Interviewer: The target is a JAB domain-containing protein from Azohydromonas: MSYMDLCRLSAEQLEALVLDPPGPGCELKGSDPGLLRLLPCGDAERSSRLRQVLCAAHELLVRVAHQSVVGRQLLDEPARVRTFLRVHFTGSDRLTLLVVFLDSRMRVIAAENMFAGSTCQLTVYAREVVKRALELGCVAVFTAHNRPGSDDTTPAAGEVQGIHTVRAALARVDIQVLEHYVVAGMEVVSISQPALP

The starting antibody Fv is: VH: EVQLVESGGGLVQPGGSLRLSCAASGLTFKYSIMSWVRQAPGKGLEWVSVFQKGFPPNNADSVKGRFTISRDNSKNTLYLQMNSLRAEDTAVYYCAREGDSDGLDVWGQGTTVTVSS VL: DIQMTQSPSSLSASVGDRVTITCRASQSIESRLNWYQQKPGKAPKLLIYAASTLQSGVPSRFSGSGSGTDFTLTISSLQPEDFAIYYCQESFEPNRRATFGPGTKVDIK

Computed backbone of the complex, before any changes:
């Protein structure tokens, strides 16, 4: 499988990619407004098509990054965890909870967004988390959420409550949440036992 | 980059005790699967002990009841406590990390234990 | 307990030769077999895991094959730096005993 490195492409190379697109109608997750500012301003149609192609390319990159961690031991190398979470949440415009399901050797079975919220609230459906954990046969998880539009890694009370709901639900079926990470701006911070206000 | 460094080896009399240490950089022992492997002079490799969070420590039959593997997460250090040492425990002792797909992909340089009267 | 044997116990070969080392388990271990190289005075180095998957940084002249009870390590064109002892290791059960083979010494003439 080939990967594109957008940060290494010239503006002319990026424009050539846009003018020969893979297809319309991509649904972008993790778009970065800062990346879009690096492109020349001009024709509104050209800018819209460029965003669509960049969205498609970004989605492919995120998919490859997820596949690159399945079957691997991730938690024992903090640099790998930070890199994975940064890629996963880059350009996400919603408060989102990621659950990473682990087998008995702490290898990644799957990494899935389980919930999305708005503003500072993280709505959690405990039954769905437990159902998915049992379907996958995991023995442990780690979790992460982003704080879109903030550089502050301190979670709000509603975010903390969401984290506690997930822990409590999984504890009922003997599945431990090993770590929880908050992703804000460029930072990834571990909060092993977040305090409730 | 992941690196492991063993220490604590030395000369000890039969029946004595010794504690080996393994320090890591670039690796968090809290979530690592770690093994001790030894090699007697002129002999092959022998697995000694394994530590994984959530499982009882497991030891080779030859050292069961005498050796104890443990971990100090605050110091990011793995230990092998060796009691009731025998001449046949004379070896170079390695700590090693189990990587993806169960192979021991990171090894220390080893520390030498000599059990002699 | 799973017992591991290796054949031959030692061999001598010239640079450029194809070298084959075999490993046999006393019961099926599926593909859960690892190969290590150990040079004099050094720690072992993982070459191959899962019977046939080459570890990062290991030259492509090394390859592994087999499943069940019979496994093979092949060096397609022996180099001077390949003088070493080679060990197989089963990793069949997680957090359990991991048995090494007795080793095969490769001498280069």
């Amino acid at each position: 499988m080939s990967y594109m490195d957008l940060c290494r492409l010239s503006a002319e190379q990026l424009e050539a990619l846009v003018l020969d697109p893979p297809g319309p109608g991509c649904e972008l997750k993790g778009s970065d407004p800062g990346l879009l500012r690096l492109l020349p301003c001009g024709d509104a149609e050209r800018s819209s098509r460029l965003r669509q192609v960049l969205c498609a390319a970004h989605e492919l990159l995120v998919r490859v990054a997820h596949q690159s961690v399945v079957g691997r031991q991730l938690l024992d190398e903090p640099a790998r965890v930070r890199t994975f979470l940064r890629v996963h949440f880059t350009g996400s415009d919603r408060l989102t909870l990621l659950v990473v399901f682990l087998d008995s050797r702490m290898r990644v079975i799957a990494a899935e967004n389980m919930f999305a919220g708005s503003t500072c609230q993280l709505t959690v459906y405990a039954r769905e988390v437990v159902k998915r954990a049992l379907e996958l046969g995991c023995v442990a998880v780690f979790t992460a959420h982003n704080r879109p539009g903030s550089d502050d890694t301190t979670p709000a009370a509603g975010e903390v409550q969401g984290i506690h709901t997930v822990r409590a639900a999984l504890a009922r079926v003997d599945i431990q949440v090993l770590e929880h990470y908050v992703v804000a701006g460029m930072e990834v911070v571990s909060i092993s036992q977040p305090a409730l206000p | 980059e992941v690196q492991l460094v063993e220490s604590g080896g030395g000369l000890v009399q039969p029946g004595g005790s010794l504690r080996l240490s393994c320090a890591a950089s670039g690796l968090t022992f809290k979530y690592s699967i770690m093994s001790w492997v030894r090699q007697a002079p002129g002999k092959g490799l022998e697995w000694v002990s394994v530590f994984q969070k959530g499982f009882p420590p497991n030891n080779a039959d030859s050292v069961k009841g005498r050796f104890t593997i443990s971990r100090d997460n605050s110091k990011n250090t793995l230990y092998l406590q060796m009691n009731s040492l025998r001449a046949e425990d004379t070896a170079v002792y390695y700590c090693a990390r189990e990587g993806d797909s169960d192979g021991l992909d990171v090894w220390g340089q080893g520390t030498t234990v000599t059990v002699s009267s | 307990d799973i017992q591991m044997t290796q054949s031959p116990s030692s061999l001598s070969a010239s640079v450029g030769d194809r070298v084959t080392i075999t490993c046999r388990a006393s019961q099926s271990i599926e593909s859960r077999l690892n190969w290590y190289q150990q040079k004099p005075g050094k720690a072992p180095k993982l070459l191959i895991y899962a019977a046939s998957t080459l570890q990062s940084g290991v030259p492509s002249r090394f390859s592994g094959s087999g499943s069940g009870t019979d496994f093979t390590l092949t060096i397609s064109s022996l180099q001077p730096e390949d003088f070493a002892i080679y060990y197989c290791q089963e990793s069949f059960e997680p957090n359990r005993r991991a048995t090494f083979g007795p080793g095969t010494k490769v001498d280069i003439k």

All structures and binding effects here come from computation, not measurement.

In the first trial, is binding better after G26→A/F29→L in the heavy chain (HC), numbering each chain sequentially?

Designer: Far better, by prediction, so this becomes the baseline. Both positions lie in CDR-H1. HC G26 grazes target D76 and E77, and alanine adds only a brush with P78. HC position 29 makes no lasting contact either way, and HC K30 loses its salt bridge to target E179. These contacts don't explain the gain.

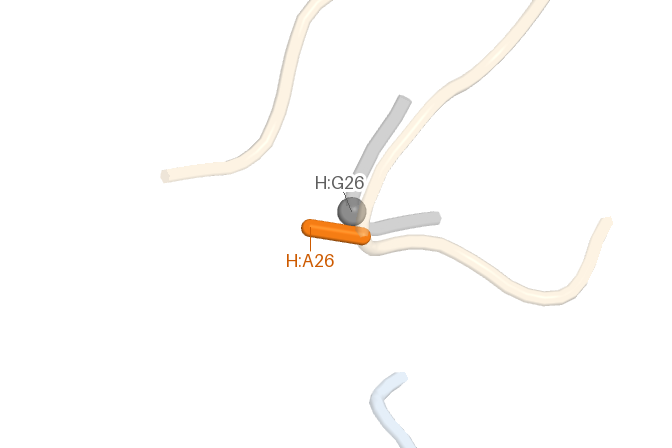
HC G26→A, with no target residue near enough to draw, in the close-up colours of gray for old side chains, orange for new and blue for the target. Only one of the repeated predictions is pictured each time, with dashes for its possible hydrogen bonds; some don't hold up in repeat predictions, and the text doesn't count them.

Interviewer: Does HC S32→R with light-chain (LC) E93→D bind more tightly than the baseline?

Designer: No, it is predicted to bind far less tightly. In the baseline, HC S32 in CDR-H1 skims target D76, while LC E93 in CDR-L3 has no stable contact. The variant can't be placed reliably, so crowding by the long arginine is only a guess.

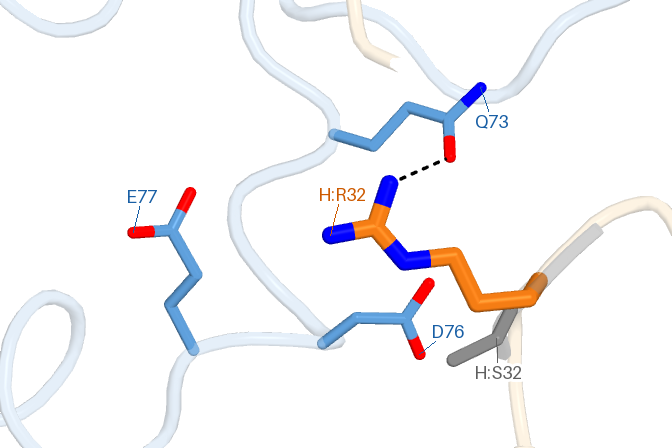
HC S32→R, with target Q73, D76 and E77.

Interviewer: If HC F55→L/D100→V were made, would binding suffer?

Designer: Yes, modelled binding would suffer badly. HC F55 in CDR-H2 only brushes target S104, but HC D100 in CDR-H3 forms salt bridges with target R72 and R80 and hydrogen-bonds to the Q73 backbone. No dependable pose emerges. Valine's side chain can make none of those bonds, making it the likelier culprit.

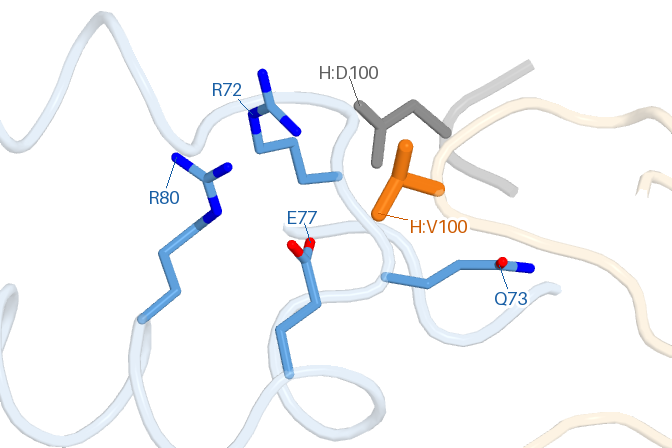
HC D100→V, with target R72, Q73, E77 and R80.

Interviewer: Tell me what HC T28→N/D100→E does to affinity.

Designer: It raises predicted affinity, and both mutations carry forward. In CDR-H1, HC N28 keeps threonine's packing and backbone hydrogen bond with target D76 and also rests against P78. HC E100 keeps the salt bridge to target R80, loses the one to R72, and gains packing against Q73 and R107. Its backbone now bonds to target Q73, while those of HC E98 and G99 let go. Either residue's broader contact could be helping.

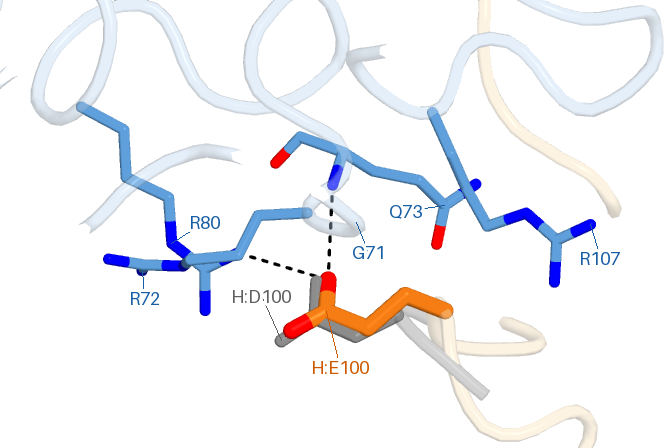
HC D100→E, with target R72, Q73, R80 and R107.

Interviewer: My colleague thinks HC Y31→F binds more poorly than the baseline. Is that true?

Designer: No, computed binding is comparable, and the baseline stays. This CDR-H1 tyrosine hydrogen-bonds to target E179 and the L178 backbone. Phenylalanine loses both bonds but still lies against target L75, D76, L178 and E179, suggesting that the ring matters more than the hydroxyl.

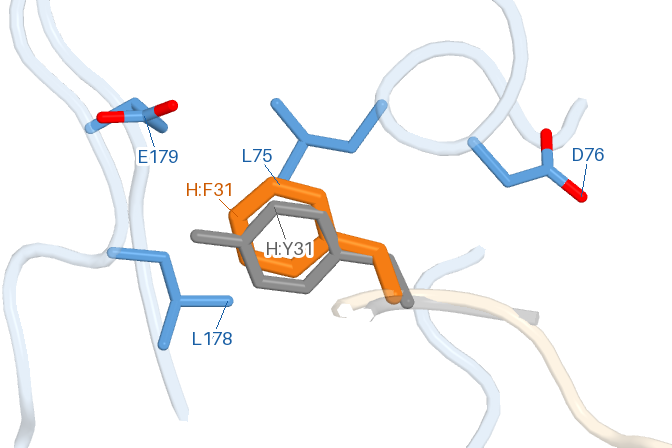
HC Y31→F, with target L75, D76, L178 and E179.

Interviewer: Is binding better after HC S32→R/LC R96→Q, or not?

Designer: Not better. The prediction is far worse, with no trustworthy pose. LC R96 in CDR-L3 sits near target R105, so glutamine might ease repulsion. HC S32 lightly touches target D76, and arginine there now features in two large losses. That suggests limited room, though neither trial isolates it.

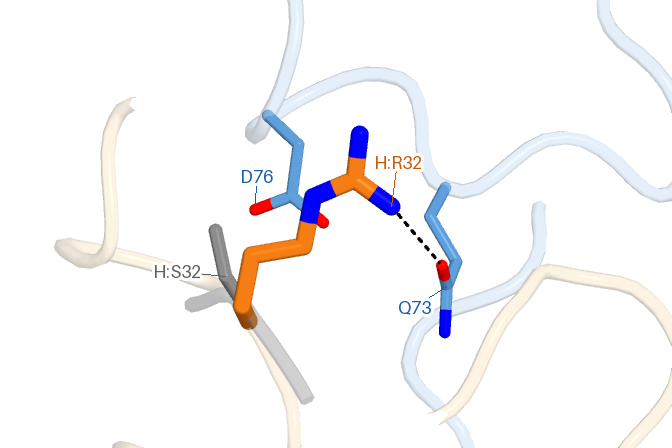
HC S32→R, with target Q73 and D76.

Interviewer: Does HC G99→R bind more tightly than the baseline?

Designer: No, about as tightly in the model, so glycine stays. This CDR-H3 glycine grazes target Q73 and R105. Arginine gains a salt bridge to target E77 and a hydrogen bond to the Q73 backbone, but approaches the positive R72 and R80. HC E100 also loses its bridge to target R80, so gains and costs may cancel.

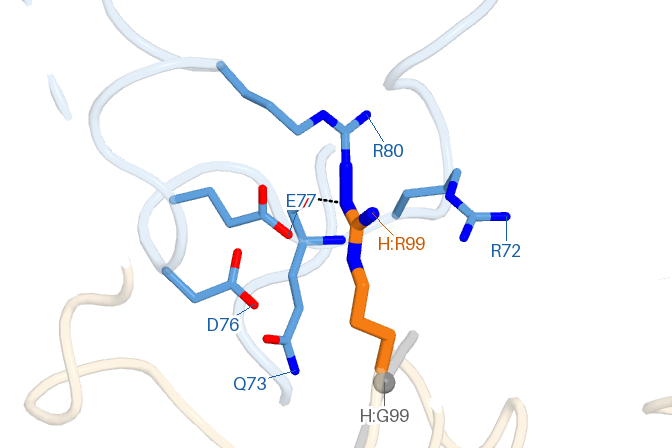
HC G99→R, with target R72, Q73, E77 and R80.

Interviewer: Would binding suffer with HC F55→Y?

Designer: No, it is expected to improve, and tyrosine joins the baseline. Phenylalanine has no persistent target contact at this stage, and tyrosine just reaches target S104. A hydroxyl may suit this polar edge, but so faint a contact explains little.

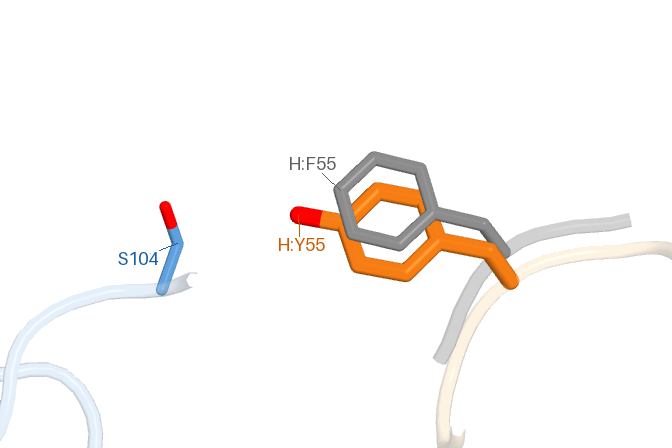
HC F55→Y, with target S104.

Interviewer: What does HC E98→L/G99→E do to affinity?

Designer: It lowers predicted affinity. In CDR-H3, HC E98 packs against target R105 and forms a salt bridge with it, whereas leucine offers only a backbone bond to Q73. HC G99 has a backbone bond to target R105 in this baseline, while glutamate merely skims R72 and Q73. HC E100 also loses its hold on target Q73, so the cost may be spread across the loop.

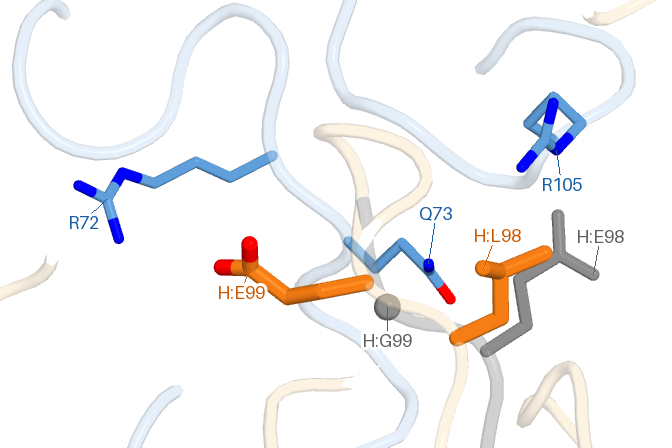
HC E98→L/G99→E, with target R72, Q73 and R105.

Interviewer: Is HC E98→D/E100→D a poorer binder than the baseline, as my colleague suspects?

Designer: No, modelled binding is comparable, and both glutamates stay. HC D98 keeps the salt bridge to target R105, trading packing there for a backbone bond to Q73. HC E100 now bridges to both target R72 and R80. Aspartate retains the R72 bridge and the packing, and exchanges the Q73 hydrogen bonds for a backbone bond to R107. Shorter acids seem adequate here.

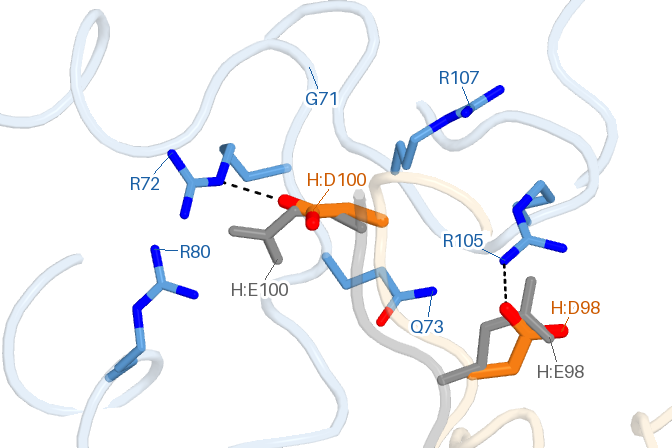
HC E98→D/E100→D, with target R72, Q73, R80, R105 and R107.

Interviewer: Is binding better after HC Y31→L/S32→Y?

Designer: No, it is computed to be far worse, and no reliable pose results. The pair removes the ring lying against target L75, D76, L178 and E179, and replaces the small serine beside D76 with a bulky residue. Lost packing, crowding or both could be responsible.

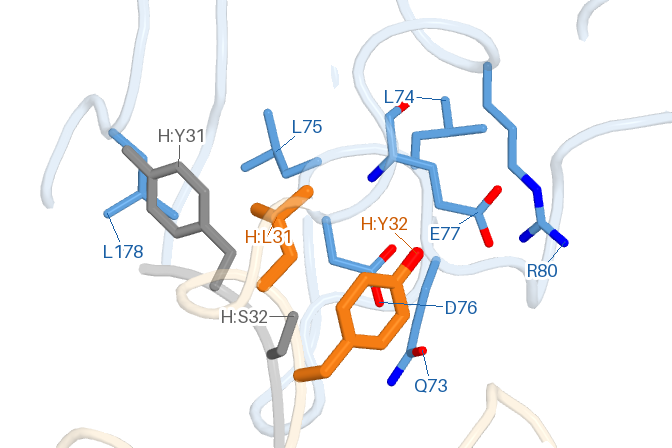
HC Y31→L/S32→Y laid onto the earlier design's pose, with target residues including L75, D76, E77 and L178.

Interviewer: Does HC I33→A/E98→A bind more tightly than the baseline?

Designer: No, about as tightly by prediction, so neither is kept. HC I33 in CDR-H1 and HC E98 both lose their contacts with target R105, and HC E100 loses its hydrogen bonds to target Q73. Meanwhile, HC K30 regains its bridge to target E179 and LC P94 settles against target R105. These may compensate, and the HC E98 salt bridge appears dispensable here.

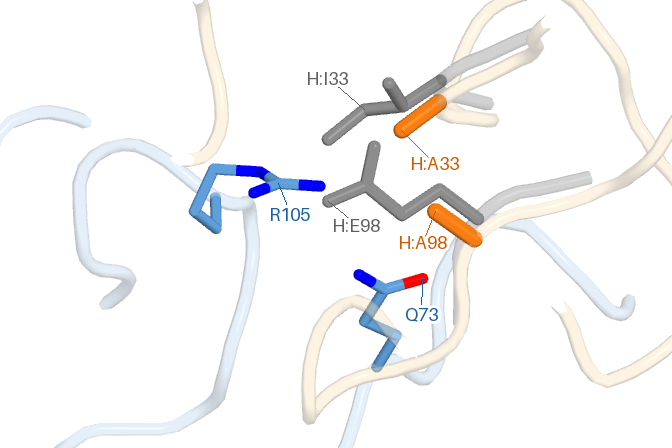
HC I33→A/E98→A, with target Q73 and R105.

Interviewer: If HC S32→A/L104→F were made, would binding suffer?

Designer: No, predicted binding would improve, making this the baseline. HC A32 packs against target D76, which serine only grazes. HC position 104 in CDR-H3 has no lasting target contact before or after. Elsewhere, HC K30 bridges to target E179 and LC R96 gains packing with target R105. Alanine may fit more snugly, though phenylalanine could help indirectly.

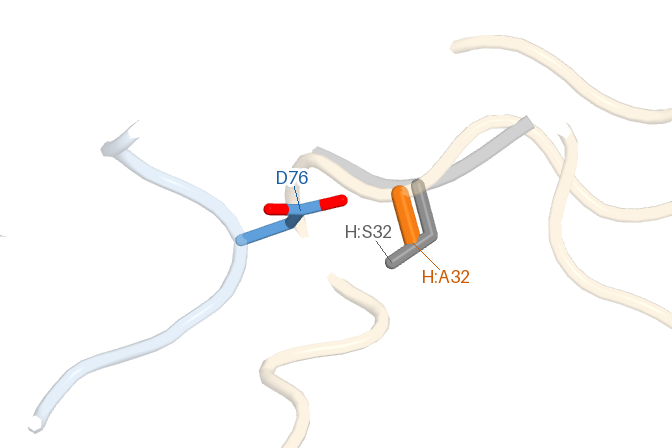
HC S32→A, with target D76.

Interviewer: Tell me what HC R97→Q does to affinity.

Designer: It sharply lowers computed affinity. This CDR-H3 arginine forms salt bridges with target D76 and E77, while glutamine manages only a hydrogen bond to D76. HC A32 also loses its packing with target D76, and HC E98 and G99 loosen their hold on target R105. Pairing with those acids apparently outweighs the arginine's closeness to the positive target R80.

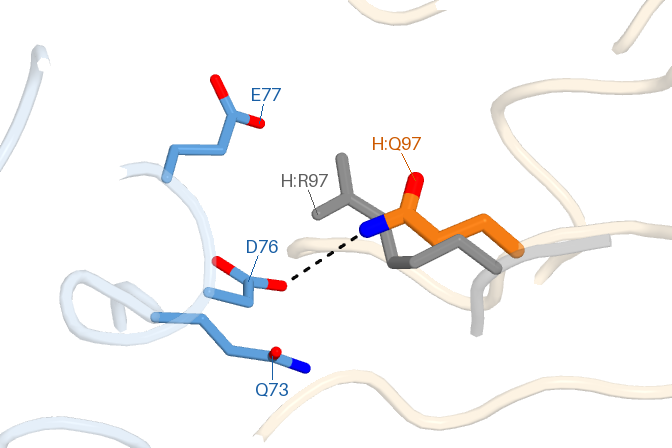
HC R97→Q, with target Q73, D76 and E77.

Interviewer: My colleague expects HC L27→N to bind more poorly than the baseline. Does it?

Designer: Yes, far more poorly, according to the prediction. This CDR-H1 leucine rests against target D76, which asparagine hardly reaches. HC Y31 and A32 also lose their packing there, framework HC V2 leaves target E77, and HC E100 comes near that same acid. The hydrophobic leucine probably helps hold the loop in shape.

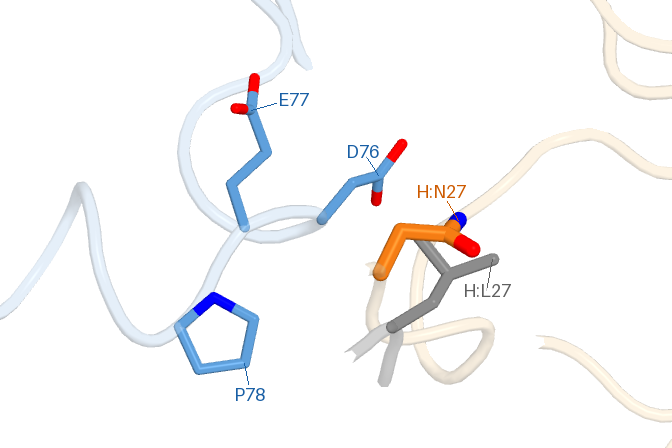
HC L27→N, with target D76, E77 and P78.

Interviewer: Is binding better after HC Y31→N/D102→F, or not?

Designer: It's far worse in the model, with no convincing pose. Asparagine removes the ring beside target L75, D76, L178 and E179. Phenylalanine removes the CDR-H3 acid that packs against target R105 and bridges to R105 and R107. Either loss could matter, and this trial can't separate them.

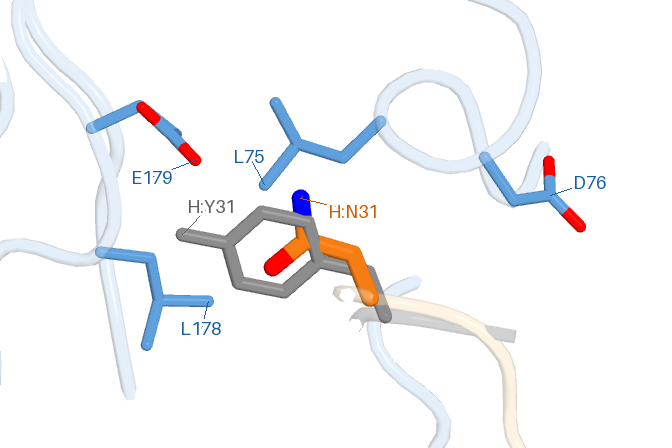
HC Y31→N, with target L75, D76, L178 and E179.

Interviewer: Which design comes out best?

Designer: The one carrying HC G26→A/T28→N/F29→L/S32→A/F55→Y/D100→E/L104→F. It is predicted to bind far better than the start, with a confidently modelled interface.

Its sequence is: VH: EVQLVESGGGLVQPGGSLRLSCAASALNLKYAIMSWVRQAPGKGLEWVSVFQKGYPPNNADSVKGRFTISRDNSKNTLYLQMNSLRAEDTAVYYCAREGESDGFDVWGQGTTVTVSS VL: DIQMTQSPSSLSASVGDRVTITCRASQSIESRLNWYQQKPGKAPKLLIYAASTLQSGVPSRFSGSGSGTDFTLTISSLQPEDFAIYYCQESFEPNRRATFGPGTKVDIK

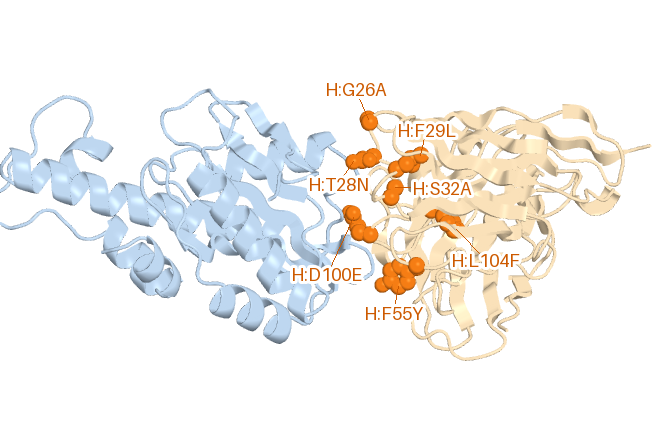
The whole final complex, with the target pale blue, the binder pale orange and side chains that differ from the start as orange spheres.

Interviewer: What does this target want from a binder?

Designer: Around target D76 and E77, the predictions favor a positive arginine at HC 97 and a hydrophobic leucine at HC 27, each supported by a single mutation. Nearby, they lean toward an aromatic ring at HC 31, hydroxyl optional, and a small residue at HC 32. They also favor acids at HC 100 and 102, facing target R72, R80, R105 and R107, although that evidence comes from paired mutations. Tyrosine is preferred to phenylalanine at HC 55, while HC 33, 98 and 99 tolerate some change.

The predictions argue against neutralizing HC 97 or making HC 27 polar and, less certainly, against bulk at HC 32, losing the ring at HC 31, or hydrophobic replacements for the acids at HC 100 and 102.